The target is an FMN-dependent NADH:quinone oxidoreductase from Burkholderiales.

Target sequence: MKLLHLTFSPRGENSESTQLSQAIVDQLCNQYSISHITSRDWRLHATSAIDANYATALSSAARSSDEGLSYEGSLEESERLICELEEADMVVIGTPMHNFTVPATLKTWIDLVVRVNRSFTITPSGKVGTLSNKPVYIAIAAGGFFGSEQSRQPDFLTPYLKAILGTIGLHDLRFFSAQGMALDISKVKVQRQKALDRITSIGTEIIESEGT

Starting nanobody, numbered sequentially along the chain: QVQLQESGGGLVQAGGSLRLSCAASGRTVSSYGFGWFRQAPGKEREFVATISPSGSTPYYTDSVKGRFTISRDNAKNTVYLQMNSLKPDDTAVYYCAALSPTYTYSLSASDYAYWGQGTQVTVSS

In silico complex, binder last:
């Protein structure tokens, strides 16, 4: 099986969201025969190239005649990322929550992989995704608390990801969150352990359902 | 712009140990993930181990788990492969490789931008 791991925290390997997503990757490796793993850190992505091509990438899918070097680079990068996503059997995303939703780096990835006539088509009944459905594990870290049961702030991240990834055909989204990361260290450890406990149960449920 | 030089290969009896070193030079070497790959005669090059930039996240191919350990010393810009309990099937040319800048770790050779020239490991029965 092929696994794609994507992380979007500006703190890289030291971030709570990246570490939580890594725990998901490790658990999947323990439960499945994973032959290929690719891990990308979108903090390390060339942000100046992205900035130069951001608006153009959104409009350029239908304008292959544009002569800017940036246009060709952005379309080539979009195609490579979509192919990478298509080839993966499972996806793991680590992201912080910034300003109630996805960080800029995750939005940039979304804008590069959501492309008309490539990852979705328009029909009279709306947008239809072209990707084969696959599990997408999403590790979220937030300073405060969000969600309906522990809501201290609104959650615009979870419903957005469900909508936009659903547009390209990805409907099996599984969320894992470490909330309250701005609390003191003893409380942070409790919240981190709660998220880890949910992650370690992923393979346990599957093993038990096989009648062992 | 990363240059890699392997060392530490040689001939060893089955059950023995070797430690491979990969000296990396270039700018910001500590920000790269690394891997070890191997190629036996007549076979395709295969993944052995990978390690993240901080050194905190290693992965291994199944045939070497528990026997091989990848590590790195960022102060010395050096990556290591400690190979224990060696078997004749471990005989190969071992290559050190550095990932393209956007990758943290990978089991796929196509994600690696820089390669060493390789070092021969021969395990006699």
């Amino acid at each position: 099986m092929k696994l794609l791991h994507l992380t979007f925290s500006p703190r890289g390997e030291n971030s709570e969201s990246t570490q939580l997503s890594q725990a998901i990757v490790d658990q999947l490796c323990n439960q499945y025969s994973i032959s290929h793993i690719t891990s990308r850190d979108w903090r390390l992505h060339a942000t100046s190239a992205i900035d130069a091509n951001y608006a153009t990438a959104l409009s350029s899918a239908a304008r292959s005649s544009d002569e800017g070097l940036s246009y060709e680079g952005s379309l080539e990068e979009s195609e490579r990322l979509i192919c990478e996503l298509e080839e993966a059997d499972m996806v793991v995303i680590g992201t912080p929550m910034h300003n109630f939703t996805v960080p800029a780096t995750l939005k940039t990835w979304i804008d590069l992989v959501v492309r008309v006539n490539r990852s979705f088509t328009i029909t009279p009944s709306g947008k239809v995704g072209t990707l084969s459905n696959k599990p997408v594990y999403i590790a979220i870290a937030a300073g405060g608390f969000f969600g309906s049961e522990q809501s201290r702030q609104p959650d615009f991240l979870t419903p957005y990801l469900k909508a936009i990834l659903g547009t390209i055909g990805l409907h099996d989204l599984r969320f894992f969150s470490a909330q309250g990361m701005a609390l003191d260290i003893s409380k942070v450890k409790v919240q981190r352990q709660k998220a880890l406990d949910r992650i370690t149960s992923i393979g346990t449920e599957i093993i038990e359902s096989e009648g062992t | 712009q990363v240059q890699l030089q392997e060392s530490g290969g040689g001939l060893v009896q089955a059950g023995g140990s070797l430690r491979l070193s990969c000296a990396a030079s270039g700018r910001t070497v500590s920000s790269y993930g690394f891997g070890w790959f191997r190629q036996a005669p007549g076979k395709e090059r295969e993944f052995v181990a990978t390690i993240s930039p901080s050194g905190s996240t290693p992965y291994y191919t199944d045939s070497v788990k528990g026997r091989f350990t990848i590590s790195r010393d960022n102060a010395k810009n050096t990556v290591y492969l400690q190979m224990n309990s060696l078997k004749p099937d471990d005989t190969a040319v071992y290559y050190c490789a550095a990932l393209s800048p956007t990758y943290t770790y990978s089991l796929s050779a196509s994600d690696y931008a820089y390669w060493g020239q390789g070092t021969q490991v021969t395990v006699s029965s």

Nothing here is measured in the laboratory: all structures and effects on binding are computed predictions.

## Candidate 1: position 107

Might a nanobody with arginine in place of Leu107, in CDR3, be expected to bind more poorly than the starting design, which serves as the reference?

Result: Yes, poorer binding is expected, and leucine stays. Leu107 rests against target His36 and Ile37 and pairs its backbone with that of Ile37. Arginine keeps the Ile37 contacts and adds a hydrogen bond to the backbone of target Ile34, but leaves His36. This patch probably prefers a nonpolar side chain to a charged one.

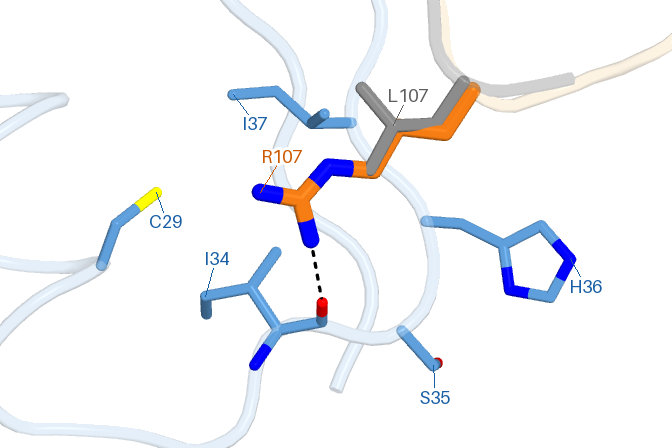
Arginine (orange) in place of binder Leu107 (gray), with target residues including Ile34, His36 and Ile37 in blue. The close-ups each come from a single predicted structure, whose polar contacts are dashed; only those that persist from model to model count as bonds in the text.

## Candidate 2: position 105

Does tryptophan in place of the binder's Tyr105, in CDR3, compromise binding relative to the reference?

Result: Yes, it is predicted to compromise binding severely, and the change is dropped. Tyr105 hydrogen-bonds to target His5 and Gln22, nestles against Gln22, Ile37 and Ser39, and pairs with the Ser39 backbone. The tryptophan variant cannot be placed reliably on the target, perhaps because its double ring is too large for this space.

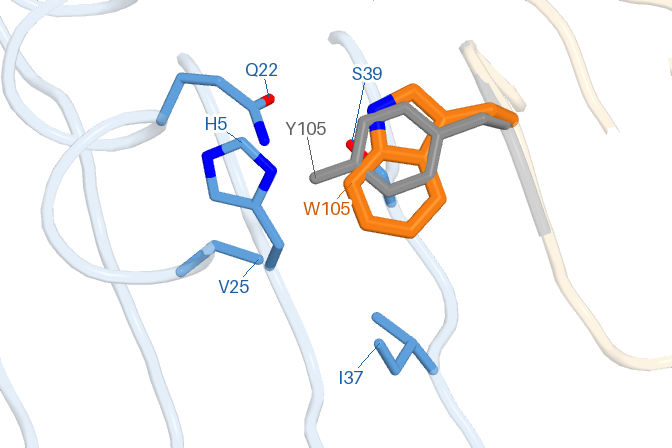
Tryptophan in place of binder Tyr105, with target His5, Gln22, Ile37 and Ser39.

## Candidate 3: position 106

True or false: a binder with glutamate in place of Ser106, in CDR3, would outperform the reference.

Result: False; it is predicted to fall far short, so serine stays. Ser106 hydrogen-bonds to the backbone of Ile37, on a target strand. The variant's binding geometry is uncertain, but a longer, negative side chain that cannot donate a hydrogen bond may fit poorly so close to that strand.

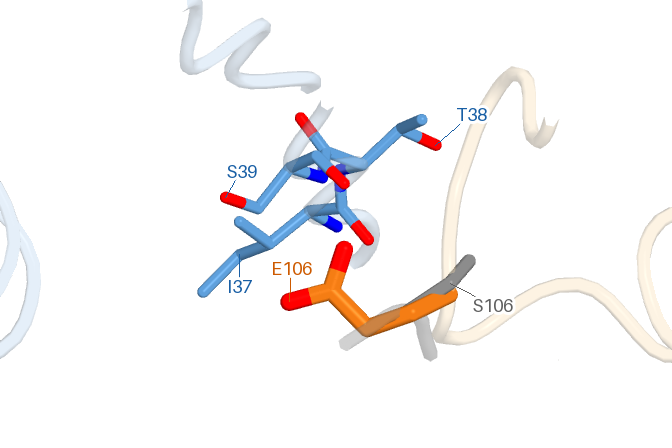
Glutamate in place of binder Ser106, laid onto the earlier design's pose, with target Ile37, Thr38 and Ser39.

## Candidate 4: position 103

Would swapping the reference for a binder with arginine in place of Tyr103, in CDR3, improve our hit?

Result: No, a large setback is predicted, and the reference stands. Tyr103 lies against target Thr38 and Arg40 and hydrogen-bonds to the latter. No dependable arrangement emerges for the variant. Losing the ring and bringing a positive charge toward target Arg40 are both plausible costs.

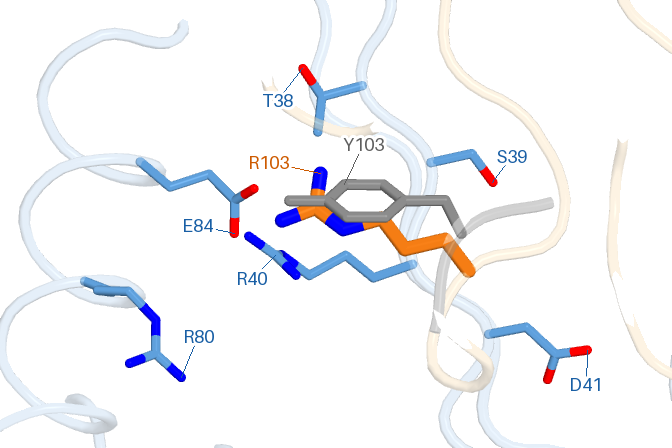
Arginine in place of binder Tyr103, with target Thr38, Arg40, Arg80 and Glu84.

## Candidate 5: position 57

Which direction does affinity move with arginine in place of the binder's Thr57, in CDR2?

Result: Predicted affinity moves sharply downward, so threonine stays. Both side chains touch target Gln22, and arginine adds a salt bridge to target Asp26. Elsewhere, binder Tyr103 gains a hydrogen bond to target Glu84, while binder Ser56 loses its bond to target Glu13. That loss may matter, but the contacts do not explain so large a drop.

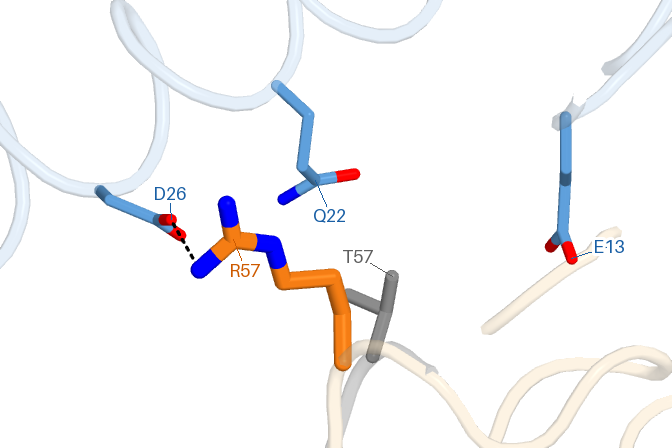
Arginine in place of binder Thr57, with target Glu13, Gln22 and Asp26.

## Candidate 6: position 53

Might a binder with asparagine in place of Pro53, in CDR2, be expected to bind more poorly?

Result: Yes, far poorer binding is expected, and proline is retained. Pro53 only grazes target Glu13, yet the variant has no trustworthy placement. Proline's rigidity may shape the loop so that binder Ser52, Ser54 and Ser56 can hydrogen-bond to that glutamate.

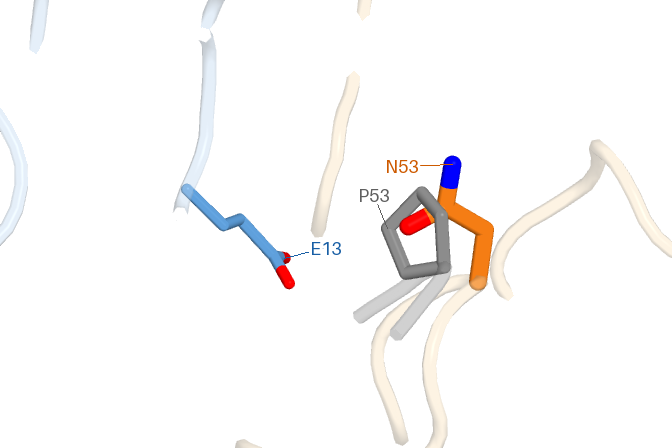
Asparagine in place of binder Pro53, with target Glu13.

## Candidate 7: position 107

Does methionine in place of the binder's Leu107 compromise binding relative to the reference?

Result: No, it is a predicted improvement and becomes the reference. Methionine keeps leucine's contacts with target His36 and Ile37, including the backbone pairing. Nearby, binder Ser106 now touches and hydrogen-bonds to target Thr38, and binder Tyr103 bonds to target Glu84. An unbranched side chain that, unlike arginine, remains nonpolar may let CDR3 settle more comfortably along the strand.

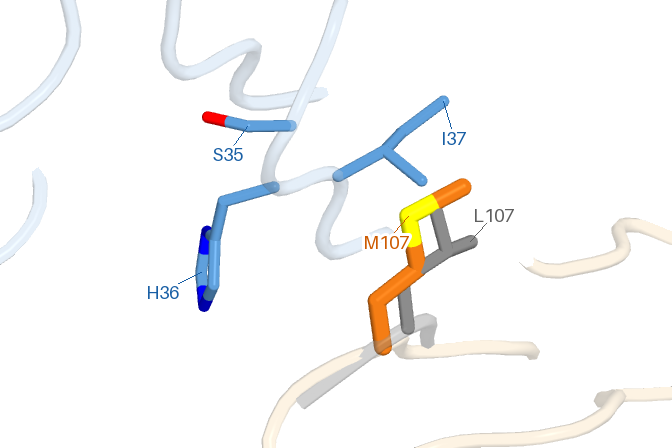
Methionine in place of binder Leu107, with target Ser35, His36 and Ile37.

## Candidate 8: position 103

True or false: with Met107 now present, a binder with arginine in place of Tyr103 would outperform the reference.

Result: False; it is predicted to underperform and is set aside. Arginine forms a salt bridge with target Glu84 and hydrogen-bonds to target Thr38 and the Ser39 backbone. However, it gives up the ring's packing against target Thr38 and Arg40 and puts a positive charge beside Arg40. Those costs appear to outweigh the new bonds.

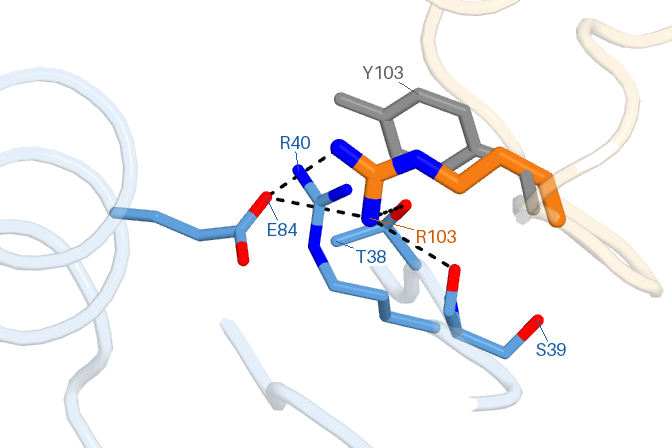
Arginine in place of binder Tyr103, with target Thr38, Ser39, Arg40 and Glu84.

## Candidate 9: position 54

Would swapping the reference for a binder with asparagine in place of Ser54, in CDR2, improve our hit?

Result: No, it is modelled as a lateral move and is not adopted. Asparagine preserves the backbone hydrogen bond to target Glu13, but its side chain simply leans on the glutamate where serine's bonded to it. Binder Ser56 also loses its bond to that residue, and binder Ser108 its contact with target His36. The network around target Glu13 seems to tolerate some loosening.

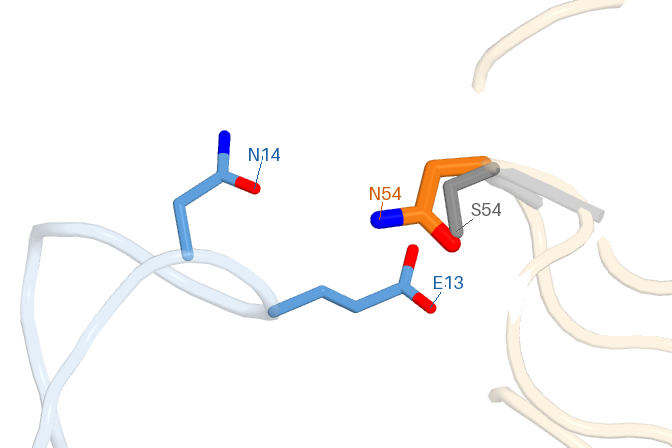
Asparagine in place of binder Ser54, with target Glu13 and Asn14.

## Candidate 10: position 105

Which direction does affinity move with histidine in place of the binder's Tyr105?

Result: Computed affinity moves upward, and His105 joins Met107 in the reference. Histidine gives up tyrosine's contacts with target His5, Gln22 and Ile37. It keeps the packing and backbone pairing with target Ser39 and adds a hydrogen bond to that serine.

Binder Tyr103 now presses against target Glu84, and binder Ser108 bonds to target His36, while binder Tyr59, Thr104 and Ser106 lose hydrogen bonds to target Asp26, Ser39 and Thr38, respectively. The exchange is mixed, but together with the tryptophan result it suggests that a smaller polar ring fits better here.

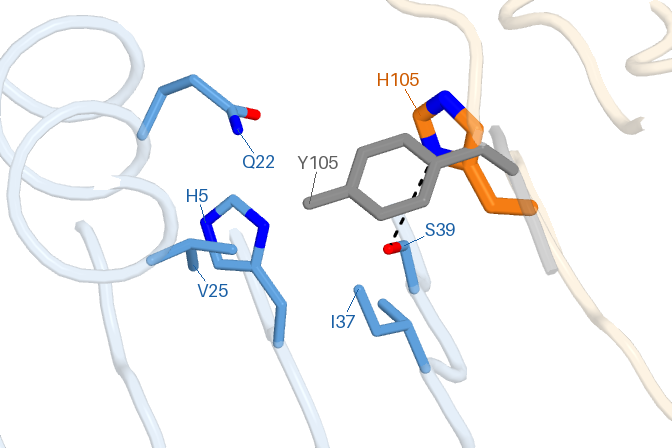
Histidine in place of binder Tyr105, with target His5, Gln22, Ile37 and Ser39.

## Candidate 11: position 103

Might a binder with tryptophan in place of Tyr103 be expected to bind more poorly?

Result: Yes, much poorer binding is expected, so tyrosine stays. Tyr103 fits against target Thr38, Arg40 and Glu84, hydrogen-bonding to the charged pair. The variant cannot be positioned with confidence. Being aromatic is apparently not enough, and the broader ring may crowd the site.

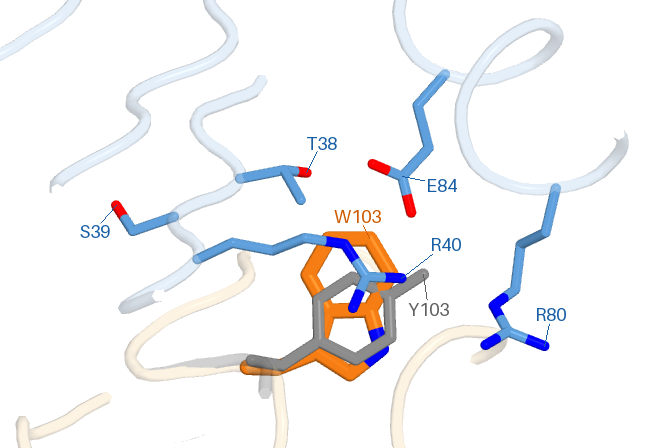
Tryptophan in place of binder Tyr103, with target Thr38, Arg40, Arg80 and Glu84.

## Candidate 12: position 104

Does arginine in place of the binder's Thr104, in CDR3, compromise binding relative to the reference?

Result: Yes, predicted binding suffers greatly, and the change is discarded. Like threonine, arginine pairs with the backbone of target Ser39 and touches target Asp41, and it now lies against Ser39 too. However, binder Thr102 loses contact with target Leu44, and binder His105 and Ser108 lose hydrogen bonds to target Ser39 and His36, respectively. Accommodating the long side chain probably disturbs the surrounding loop.

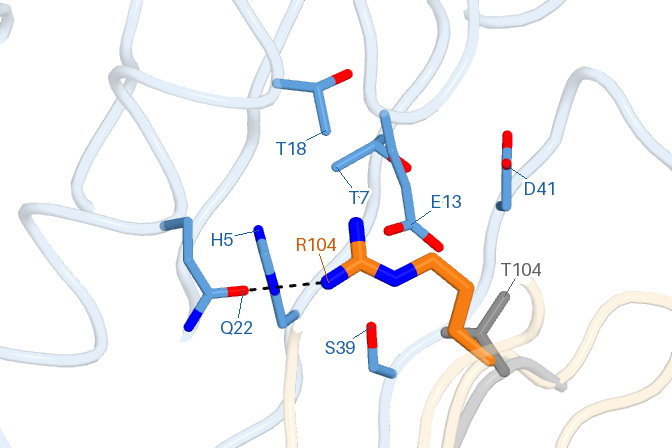
Arginine in place of binder Thr104, with target residues including Gln22, Ser39 and Asp41.

## Candidate 13: position 101

True or false: a binder with leucine in place of Pro101, in CDR3, would outperform the reference.

Result: True, it is predicted to bind better, and Leu101 is carried forward with His105 and Met107. Proline only brushes target Arg40, whereas leucine reaches Leu44 on a target helix. Bringing these nonpolar side chains together shields them from water, which likely accounts for the gain.

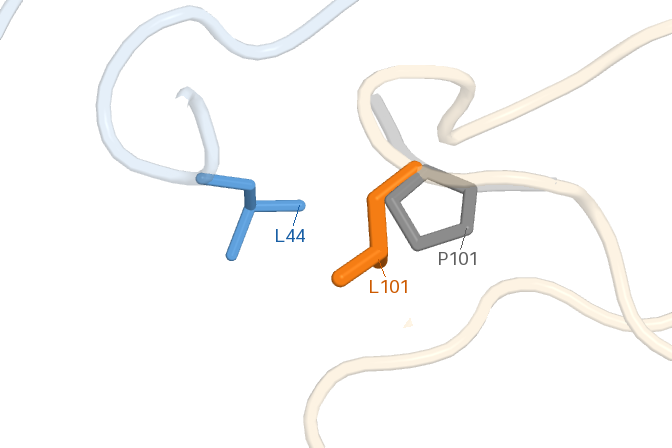
Leucine in place of binder Pro101, with target Leu44.

## Candidate 14: position 105

Would swapping the reference for a binder with tyrosine back in place of His105 improve our hit?

Result: No, the prediction is a major setback, and histidine stays. Tyrosine recovers its contacts with target His5, Gln22 and Ile37 but lacks histidine's extra bond to target Ser39. Binder Thr57, Tyr59 and Ser106 also regain contacts. Meanwhile, binder Leu101 and Thr102 part from target Leu44, and binder Tyr103 no longer presses on target Glu84. The larger ring may shift CDR3 away from packing that is worth more than the recovered bonds.

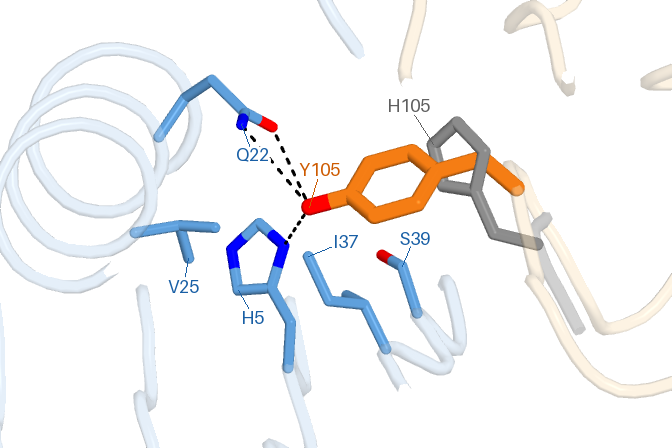
Tyrosine in place of binder His105, with target His5, Gln22, Ile37 and Ser39.

## Candidate 15: position 59

Which direction does affinity move with glutamine in place of the binder's Tyr59, in CDR2?

Result: Modelled affinity falls steeply, so tyrosine is kept. Tyr59 hydrogen-bonds to target Gln22 and rests on target Ile37, spanning a helix and a strand. How the variant sits is unresolved. Glutamine can form hydrogen bonds, but probably cannot supply the ring's reach and nonpolar surface.

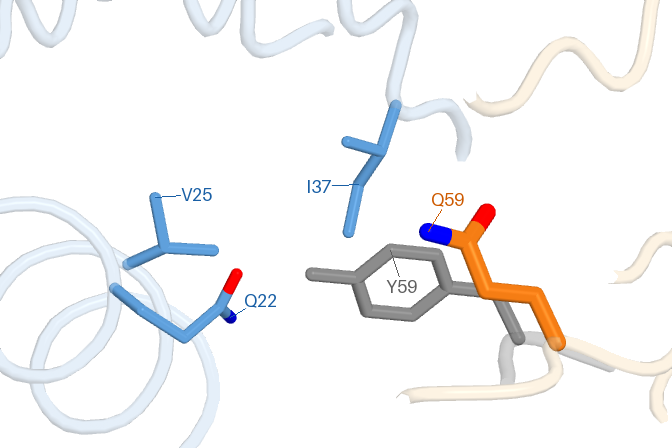
Glutamine in place of binder Tyr59, with target Gln22, Val25 and Ile37.

## Candidate 16: position 103

Might a binder with phenylalanine in place of Tyr103 be expected to bind more poorly?

Result: No; similar binding is expected, and the reference is unchanged. Phenylalanine still lies against target Thr38 and Arg40, but loses the hydrogen bond to Arg40 and the contacts with target Glu84. Given the arginine and tryptophan results, a ring of this size appears to matter more than tyrosine's hydroxyl.

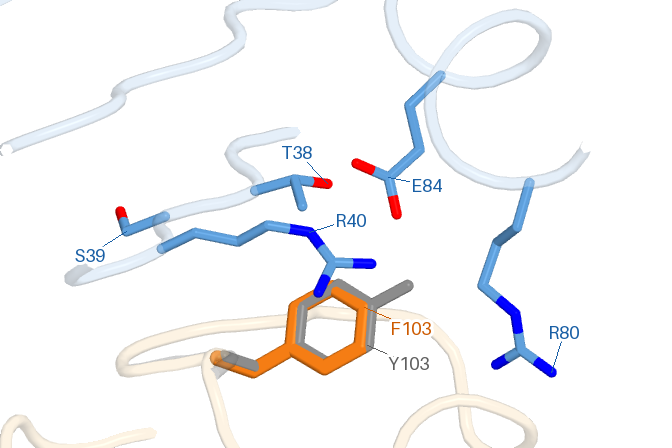
Phenylalanine in place of binder Tyr103, with target Thr38, Arg40 and Glu84.

## Candidate 17: position 108

Does histidine in place of the binder's Ser108, in CDR3, compromise binding relative to the reference?

Result: No, it roughly matches the reference in predicted binding, and serine stays. Ser108 hydrogen-bonds to target His36, while histidine only skims target His36 and Thr38. That bond therefore seems to contribute little.

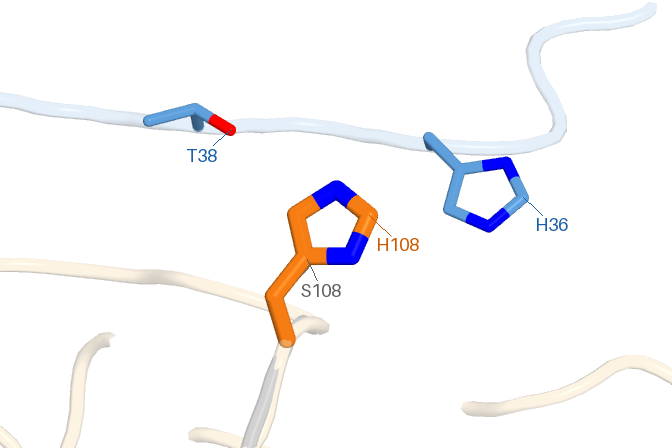
Histidine in place of binder Ser108, with target His36 and Thr38.

## What the predictions favor

The best design is candidate 13, with leucine in place of Pro101, histidine in place of Tyr105 and methionine in place of Leu107. It is predicted to bind far better than the starting nanobody, with a confidently modelled interface.

Final sequence: QVQLQESGGGLVQAGGSLRLSCAASGRTVSSYGFGWFRQAPGKEREFVATISPSGSTPYYTDSVKGRFTISRDNAKNTVYLQMNSLKPDDTAVYYCAALSLTYTHSMSASDYAYWGQGTQVTVSS

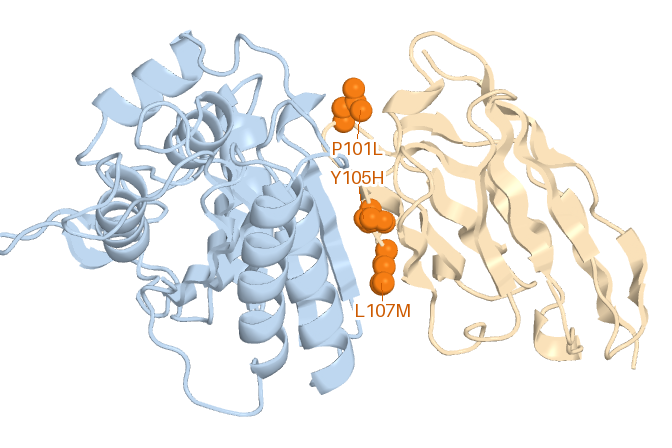
The whole final complex, with the target pale blue, the binder pale orange and the binder's changed side chains, Leu101, His105 and Met107, as orange spheres.

The predictions favor a CDR3 that runs along the target strand from His36 to Asp41, with binder Thr102, Thr104 and His105 pairing backbone to backbone. On the binder, they favor leucine at 101 to meet target Leu44, and tyrosine or phenylalanine at 103 to cover target Thr38 and Arg40. They also prefer compact threonine at 104, a small polar ring at 105 beside target Ser39, serine over glutamate at 106, and a flexible nonpolar chain at 107 against target His36 and Ile37.

In the binder's CDR2, they favor keeping Pro53, the serine-rich loop around target Glu13, and Tyr59 against target Gln22 and Ile37. Binder positions 54 and 108 show some latitude. The changes to avoid are tryptophan at binder position 103 or 105 and arginine at 57, 103, 104 or 107. On this surface, an added salt bridge or hydrogen bond does not ensure better predicted binding, and the fit of the whole loop appears to count for more.